# Substitutions in a nanobody against a Streptomyces DUF2188 domain-containing protein

The target is a DUF2188 domain-containing protein from Streptomyces.

Target sequence: METQRYTIGKRDEEGFYPVTVDQTPAGTVHRRHGSWYATMPGHPVQRAADRHQAAAHLVTLIDQGKRPPSPLRPPSTHPPTGCAPP

Starting nanobody, numbered sequentially along the chain: EVQLVESGGGLVQAGGSLRLSCAASGFNFSYYRMTWYRQAPGKEREWVAAIPLEGMTFYADSVKGRFTISRDNSKNTVYLQMNSLKPEDTAVYYCNVKILRPGRPIQNYWGQGTQVTVSS

Modelled complex:
């Protein structure tokens, strides 16, 4: 139970796997040209050799205090200034 | 509120080209994967292309080499350049975003669609 901090969900029709960390949505992992990639919204994509290493990148981001941003921001003429950790 | 508005569809001869646009609002556009789908009458909606980040692109096999997805984060807009069009590409084209919220199911948002008709 404490030995695995993430769950990789079912692949969606676009080829992306949702990932939860500590039972909270953290991002996705996906495969392209033999590599795996982890994406947390608002953060740089992380490359890995397999899906579990990709998901582990999302755990690392969570441990650094990073979180997916709120999706309900109003439209703006200025880009948002990054993500605030909780 | 999340809104997606497609434009750029039309009637075109086989072998021709069209460029679709999807204007997005109500969310942090640059943070999210944007996707194009299409649906021909009487058929299920099918995935066409996805762009999680500018420069990182994914395509269905049926459109590889002919279609190019791109995005302009300064304009909150995703594009689909469609070249070498075939009658089989005739469909309503939709853009989509999946928004991830803690403790909630993934929320899918769809535009109204734009019609593409390819005559032989």
């Amino acid at each position: 139970m404490e030995t695995q901090r993430y769950t990789i969900g079912k692949r969606d029709e676009e080829g992306f796997y949702p990932v939860t960390v500590d039972q909270t949505p953290a991002g996705t992992v996906h495969r392209r040209h033999g590599s795996w990639y982890a994406t947390m919204p608002g953060h740089p994509v992380q490359r890995a050799a397999d899906r579990h290493q990709a998901a582990a990148h999302l755990v690392t981001l969570i441990d650094q205090g990073k979180r997916p941003p709120s999706p309900l921001r109003p439209p703006s003429t200025h880009p948002p200034t990054g993500c605030a950790p909780p | 509120e999340v809104q997606l508005v497609e434009s750029g569809g039309g009637l075109v001869q086989a072998g021709g080209s069209l460029r679709l646009s999807c204007a997005a609002s109500g969310f942090n556009f640059s943070y999210y994967r944007m996707t194009w789908y299409r649906q021909a009458p009487g058929k299920e909606r099918e995935w066409v292309a996805a762009i999680p980040l500018e420069g990182m692109t994914f395509y269905a096999d049926s459109v590889k080499g002919r279609f190019t997805i791109s995005r302009d984060n300064s304009k909150n807009t995703v594009y689909l350049q469609m070249n070498s069009l075939k009658p089989e590409d005739t469909a309503v084209y939709y853009c989509n975003v999946k928004i991830l919220r803690p403790g909630r199911p993934i929320q899918n948002y769809w535009g109204q669609g734009t019609q593409v008709t390819v005559s032989s």

All structures and binding outcomes here are computed rather than measured.

## Trial 1: Leu100→Ile and Arg101→Tyr

Both substitutions fall in the binder's CDR3 loop. The starting design has no reliable placement on the target, so the contacts of Leu100 and Arg101 are unknown. Against that design, the variant is predicted to bind far better, and it becomes the running best.

Ile100 rests against target Pro25, Gly27, Pro41 and Pro68, and Tyr101 against Ser70 and Pro71. Proline rings offer nonpolar surfaces that plausibly suit branched and aromatic side chains, though this trial cannot apportion the credit.

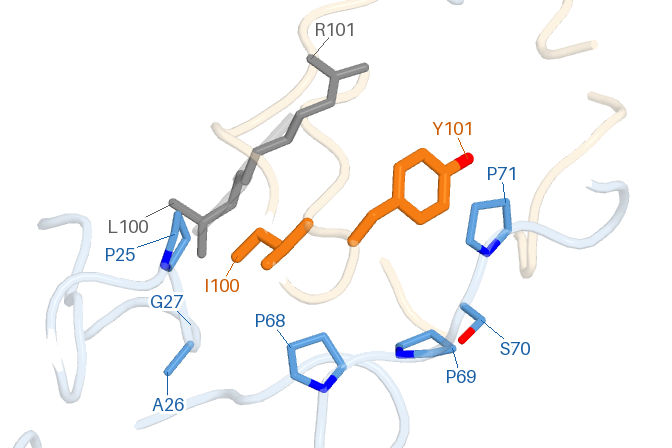
Leu100→Ile and Arg101→Tyr near target Pro25, Pro68 and Pro71, with old side chains gray, new ones orange and target residues blue. These views use one predicted model apiece and draw its polar contacts as dashes; the description keeps to bonds found in a majority of the models.

## Trial 2: Tyr31→Ala and Ile100→Asp

Tyr31 in CDR1 lies against target Pro41, Gly42 and Pro69, while Ile100 occupies the adjoining proline-rich patch. If the binder takes on both substitutions, its predicted engagement is severely impaired.

The binder shifts, Ala31 loses Gly42, and Asp100 touches only Pro25. A carboxylate probably suits this nonpolar patch poorly, but removing the aromatic ring may also matter.

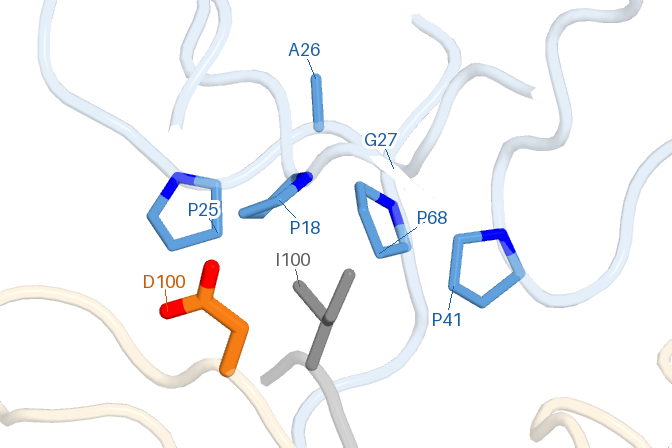
Ile100→Asp near target Pro25, Gly27, Pro41 and Pro68.

## Trial 3: Pro102→Thr and Arg104→Tyr

In CDR3, Pro102 contacts target Pro68, Pro69 and Ser70, and Arg104 contacts Pro75. With these substitutions, the binder is predicted to hold the target more firmly, and both are carried forward.

Thr102 hydrogen-bonds to the backbone of Pro68 and makes a main-chain hydrogen bond with Pro69. Tyr104 spans Pro71 and Pro75. Threonine supplies the donors that proline lacks and tyrosine adds a broad ring, so either or both could explain the gain.

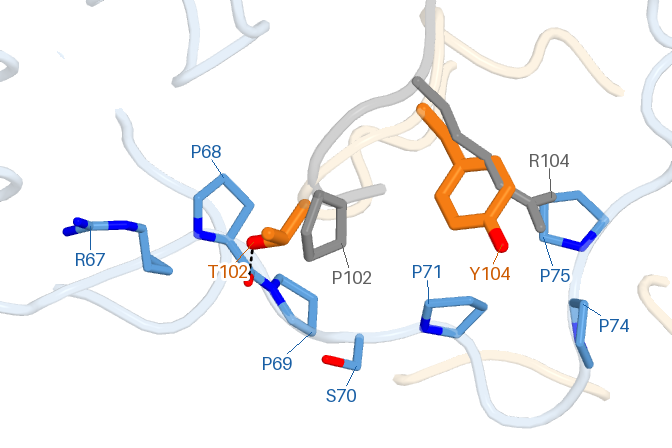
Pro102→Thr and Arg104→Tyr beside target Pro68, Pro69, Pro71 and Pro75.

## Trial 4: Met56→Tyr

Met56 in CDR2 leans on target Arg32. If tyrosine replaces it, predicted binding stays about level, and methionine is retained.

Tyr56 keeps the Arg32 contact and adds a hydrogen bond to target His30. That bond may merely replace one to water, bringing little net benefit.

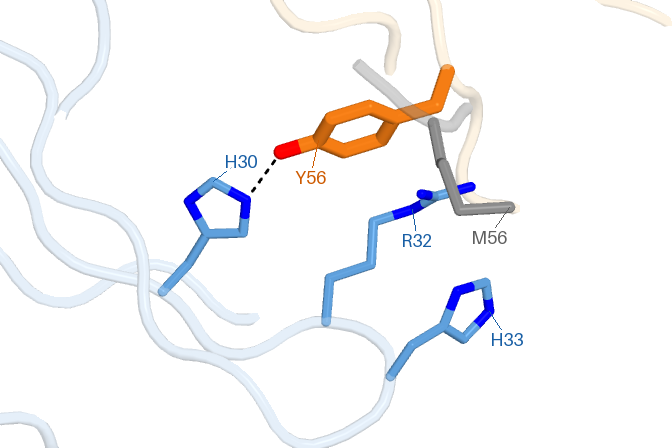
Met56→Tyr beside target His30 and Arg32.

## Trial 5: Lys98→Pro and Tyr101→Lys

In CDR3, Lys98 forms a salt bridge with target Glu14, and Tyr101 now covers Pro69, Ser70, Pro71 and Pro75. Relative to the running best, the variant is predicted to bind far worse.

No reliable complex emerges. Proline removes a charge and restricts the loop's backbone, while lysine at 101 removes an aromatic face; either could be responsible.

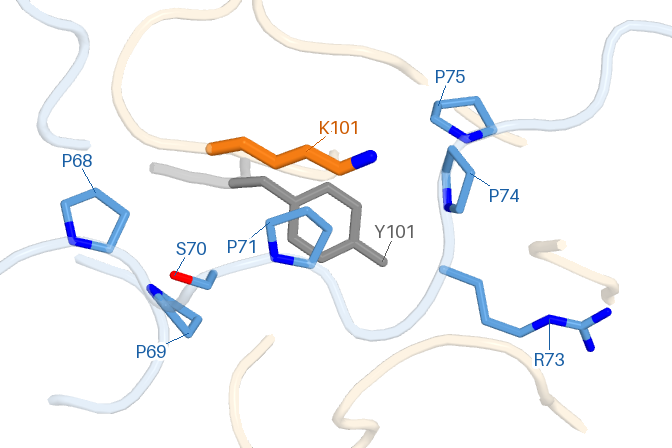
Tyr101→Lys with target Pro69, Ser70, Pro71 and Pro75.

## Trial 6: Tyr31→Ala and Ile100→Asp

This pair recurs, now in a binder carrying Thr102 and Tyr104. Tyr31 touches target Pro41, Gly42 and Pro69, and Ile100 touches Pro25, Gly27 and Pro68. Once the binder takes on the pair, its engagement is expected to be greatly weakened.

Again the binder moves, Ala31 loses Gly42, and Asp100 retains only Pro25. The improved CDR3 apparently cannot compensate for the lost packing.

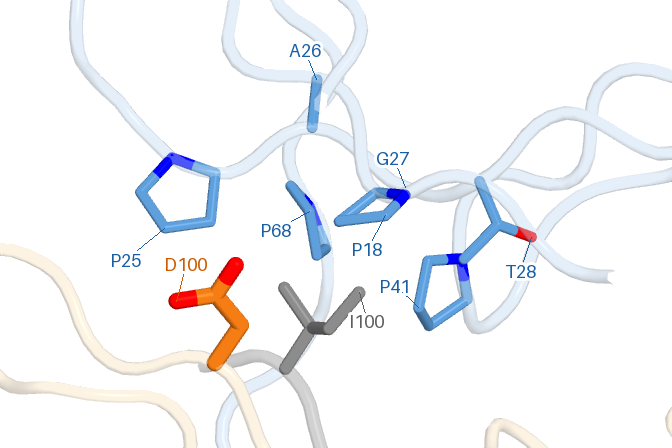
Ile100→Asp among target Pro25, Gly27, Thr28 and Pro68.

## Trial 7: Thr35→Lys and Thr102→Glu

Thr35 in CDR1 hydrogen-bonds to target Glu14, and Thr102 to the backbone at Pro68 and Pro69. With both replaced, the modelled binder holds the target less firmly.

Lys35 forms salt bridges with target Asp12 and Glu14, and Glu102 forms one with Arg67. However, the hydrogen bond to Pro68 disappears, and the binder's framework Tyr37 loses its hold on Glu14. The new ion pairs may not repay these losses and the cost of drawing charges out of water.

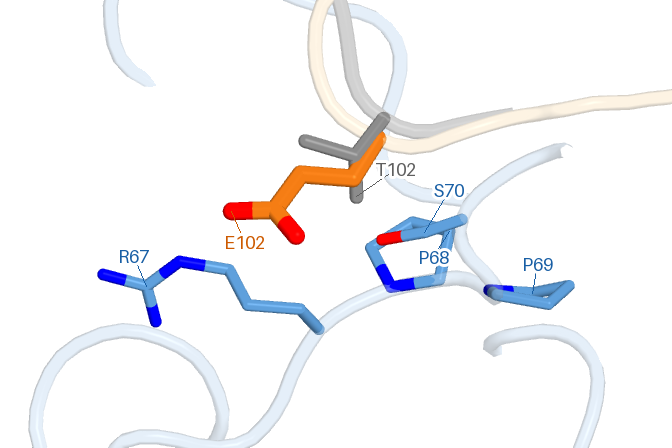
Thr102→Glu beside target Arg67, Pro68 and Pro69.

## Trial 8: Arg33→Tyr and Lys98→Arg

Arg33 in CDR1 forms salt bridges with target Asp12 and Glu14 and lies against Phe16; Lys98 also pairs with Glu14. If both substitutions are applied, predicted binding drops sharply.

The variant cannot be placed on the target with confidence. Since position 98 stays positive, losing the charge at 33 is the likelier cause, although the two are not separated here.

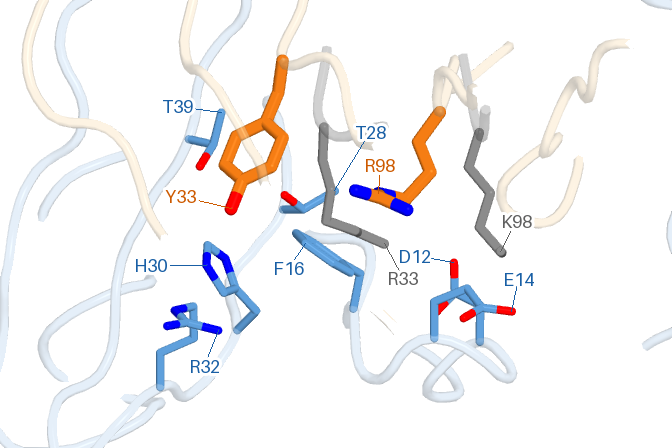
Arg33→Tyr and Lys98→Arg with target Asp12, Glu14 and Phe16.

## Trial 9: Arg33→Tyr and Phe58→Glu

Arg33, the partner of target Asp12 and Glu14, changes alongside Phe58 in CDR2, which rests on target His30 and Arg32. Compared with the running best, computed binding is far worse.

In a shifted complex, Tyr33 touches target Phe16, His30, Thr39 and Val45 and hydrogen-bonds to His30, while Glu58 meets the target's Tyr37. These contacts seem a poor exchange for the original salt bridges and aromatic packing.

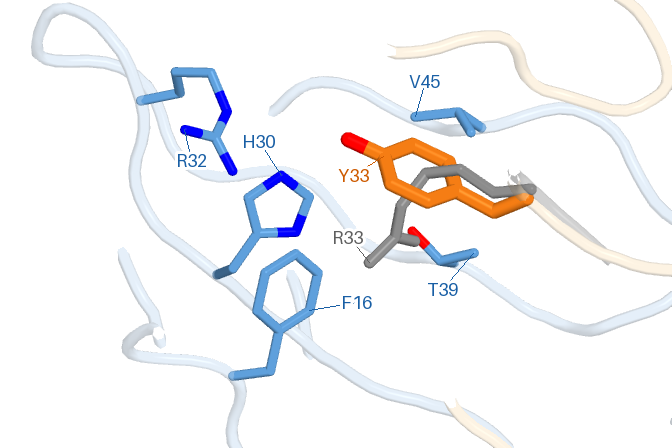
Arg33→Tyr near target Phe16, His30, Thr39 and Val45, with the old binder superimposed on the new pose.

## Trial 10: Asn108→Ser

Asn108 in CDR3 only grazes target Pro80. If the binder takes on serine here, its predicted engagement is essentially preserved, and the running best stands.

Ser108 makes no lasting contact with the target, consistent with a peripheral position that contributes little.

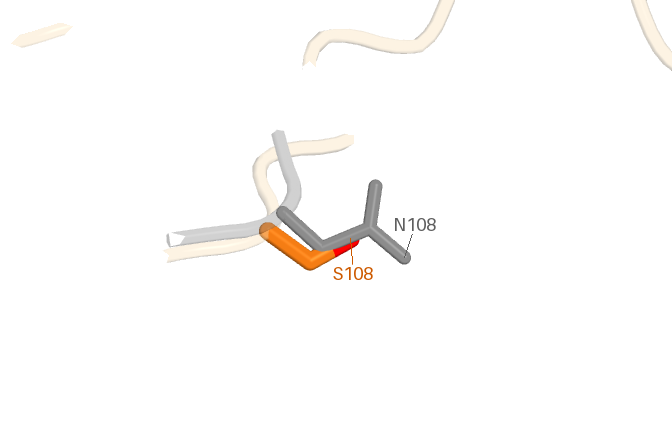
Asn108→Ser, with no target residue near enough to be drawn.

## Trial 11: Arg33→Met

Arg33, which bridges target Asp12 and Glu14 and touches Phe16, is now changed alone. With methionine, the binder is predicted to hold the target much less firmly.

Met33 still reaches Phe16 but cannot form salt bridges. The binder shifts, and its Thr35 and Tyr37 lose hydrogen bonds to target Glu14 and Glu13, respectively. Together with the tyrosine variants, this suggests that position 33 needs positive charge as well as bulk.

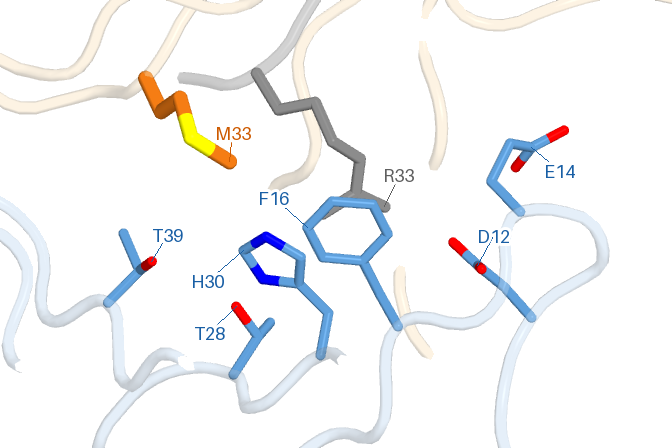
Arg33→Met beside target Asp12, Glu14 and Phe16.

## Trial 12: Tyr101→Asp

Tyr101 lies across target Pro69, Ser70, Pro71 and Pro75. If aspartate is put in its place, computed binding falls steeply.

Asp101 keeps only Pro71, the binder moves, and neighbouring Thr102 loses both hydrogen bonds to the target backbone. The ring probably both covers the prolines and holds the loop in register.

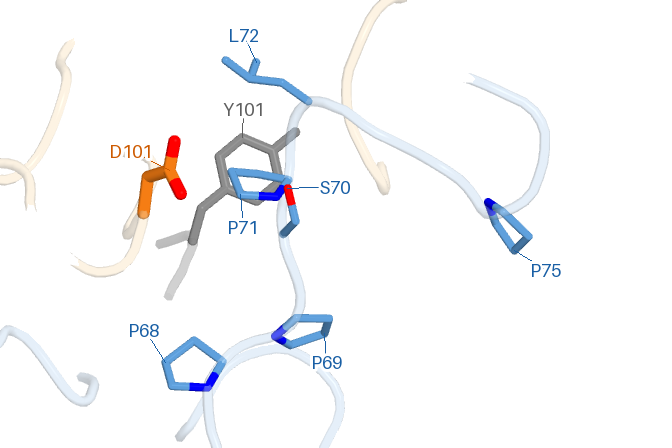
Tyr101→Asp beside target Pro69, Ser70, Pro71 and Pro75.

## Trial 13: Phe27→Leu and Leu53→Pro

Phe27 in CDR1 has no persistent target contact, whereas Leu53 in CDR2 touches target Thr39 and Val45. Set against the running best, predicted binding is roughly equivalent, and neither substitution is kept.

Neither new residue engages the target consistently, and binder Tyr37 loses its hydrogen bond to Glu13. The packing of Leu53 thus appears dispensable, at least in this pairing.

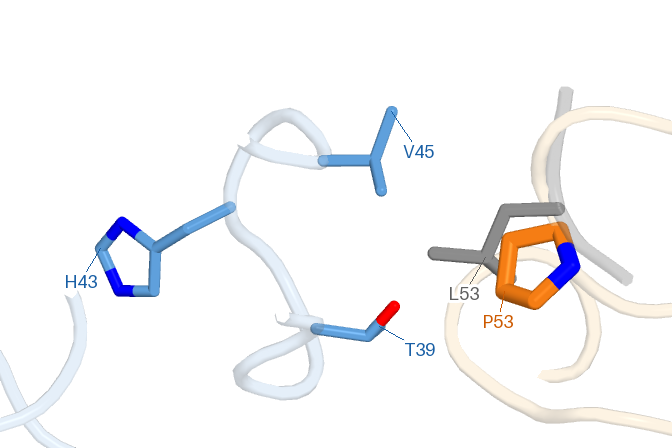
Leu53→Pro near target Thr39, His43 and Val45.

## Trial 14: Tyr101→Gln and Ile106→Gly

Tyr101 covers target Pro69, Ser70, Pro71 and Pro75, while Ile106, also in CDR3, brushes Pro18 and Pro25. If the binder adopts both substitutions, its engagement is expected to be heavily impaired.

Gln101 touches only Pro71, and Gly106 has no stable contact. Glutamine is neutral, so the missing ring offers a common explanation for the losses involving position 101, although glycine may also loosen the loop.

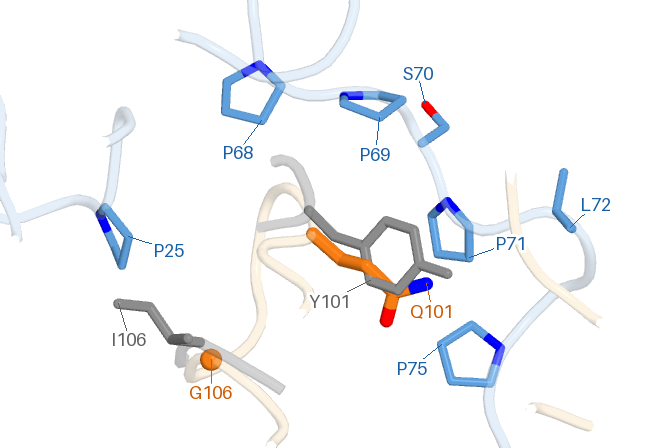
Tyr101→Gln and Ile106→Gly near target Pro25, Pro69, Pro71 and Pro75.

## Trial 15: Ile100→Arg

Ile100 sits against target Pro25, Gly27 and Pro68. With arginine there, the binder's predicted hold is far weaker.

The complex rearranges, and Arg100 retains only Pro25 of those partners while gaining a backbone hydrogen bond to target Ser70. Variants of either charge fare poorly here, suggesting a preference for a compact, nonpolar side chain.

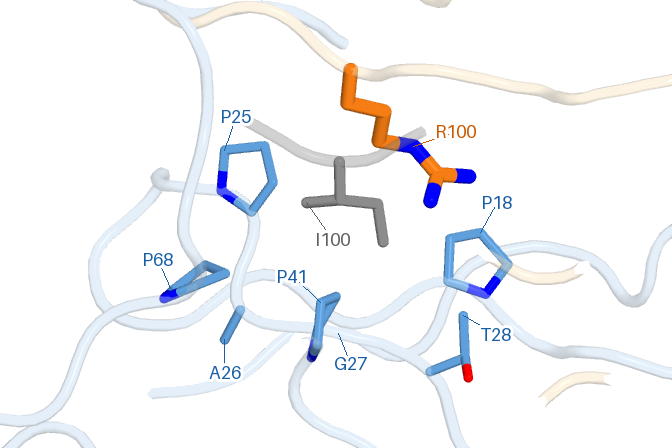
Ile100→Arg near target Pro25, Gly27 and Pro68.

## Trial 16: Pro52→Asp

Pro52 in CDR2 rests against target Phe16. If this substitution is applied, predicted binding goes up, and the variant becomes the running best.

Asp52 makes no sustained target contact, but nearby binder Glu54 gains a hydrogen bond to the backbone of target Val45. Removing proline may let the loop adjust; the contacts of Asp52 itself do not explain the gain.

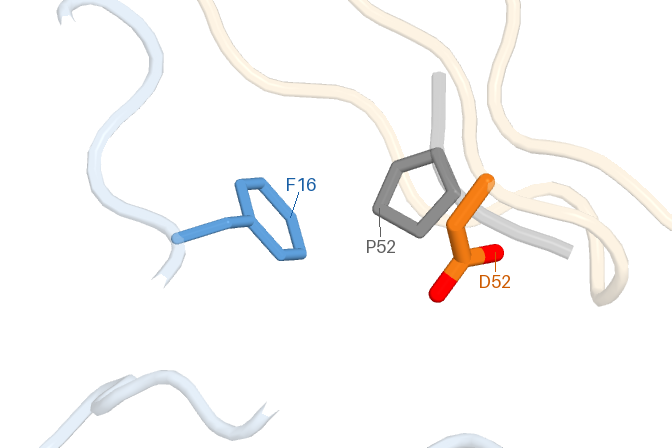
Pro52→Asp beside target Phe16.

## The design with Pro52→Asp, Leu100→Ile, Arg101→Tyr, Pro102→Thr and Arg104→Tyr

The overall best design combines the substitutions of trials 1, 3 and 16. Its interface is modelled with confidence, and it is predicted to bind far better than the starting nanobody.

Final sequence: EVQLVESGGGLVQAGGSLRLSCAASGFNFSYYRMTWYRQAPGKEREWVAAIDLEGMTFYADSVKGRFTISRDNSKNTVYLQMNSLKPEDTAVYYCNVKIIYTGYPIQNYWGQGTQVTVSS

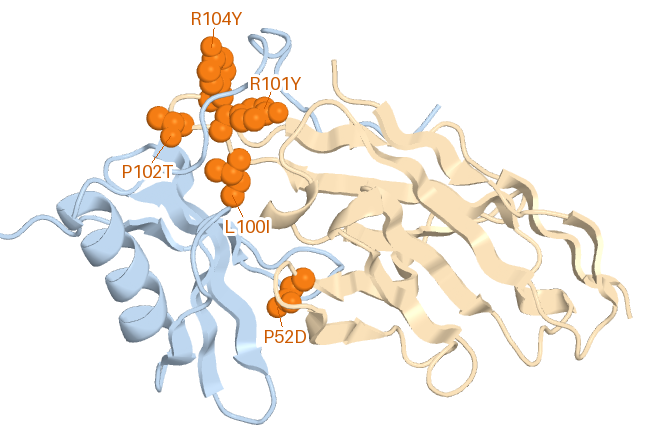
The final complex, with the target pale blue, the binder pale orange and side chains that differ from the start as orange spheres.

The predictions favor a binder that engages two chemically distinct surfaces. At the target's acidic Asp12–Glu14 loop, they favor positive charges and hydrogen-bond donors: binder Arg33 has the clearest support, accompanied by Lys98, Arg45, Thr35 and Tyr37. At the proline-rich surface, they favor compact, nonpolar Ile100 and aromatic Tyr101, with Thr102 bonding to the target backbone and the rings of Tyr31 and Tyr104 alongside, though these last three are tested only in pairs. In CDR2, aspartate is preferred to proline at 52.

Binder positions 27, 53, 56 and 108 tolerate the substitutions tried. The changes to avoid are neutralizing position 33, charging position 100, removing the ring at 101, and adding salt bridges at the expense of established hydrogen bonds.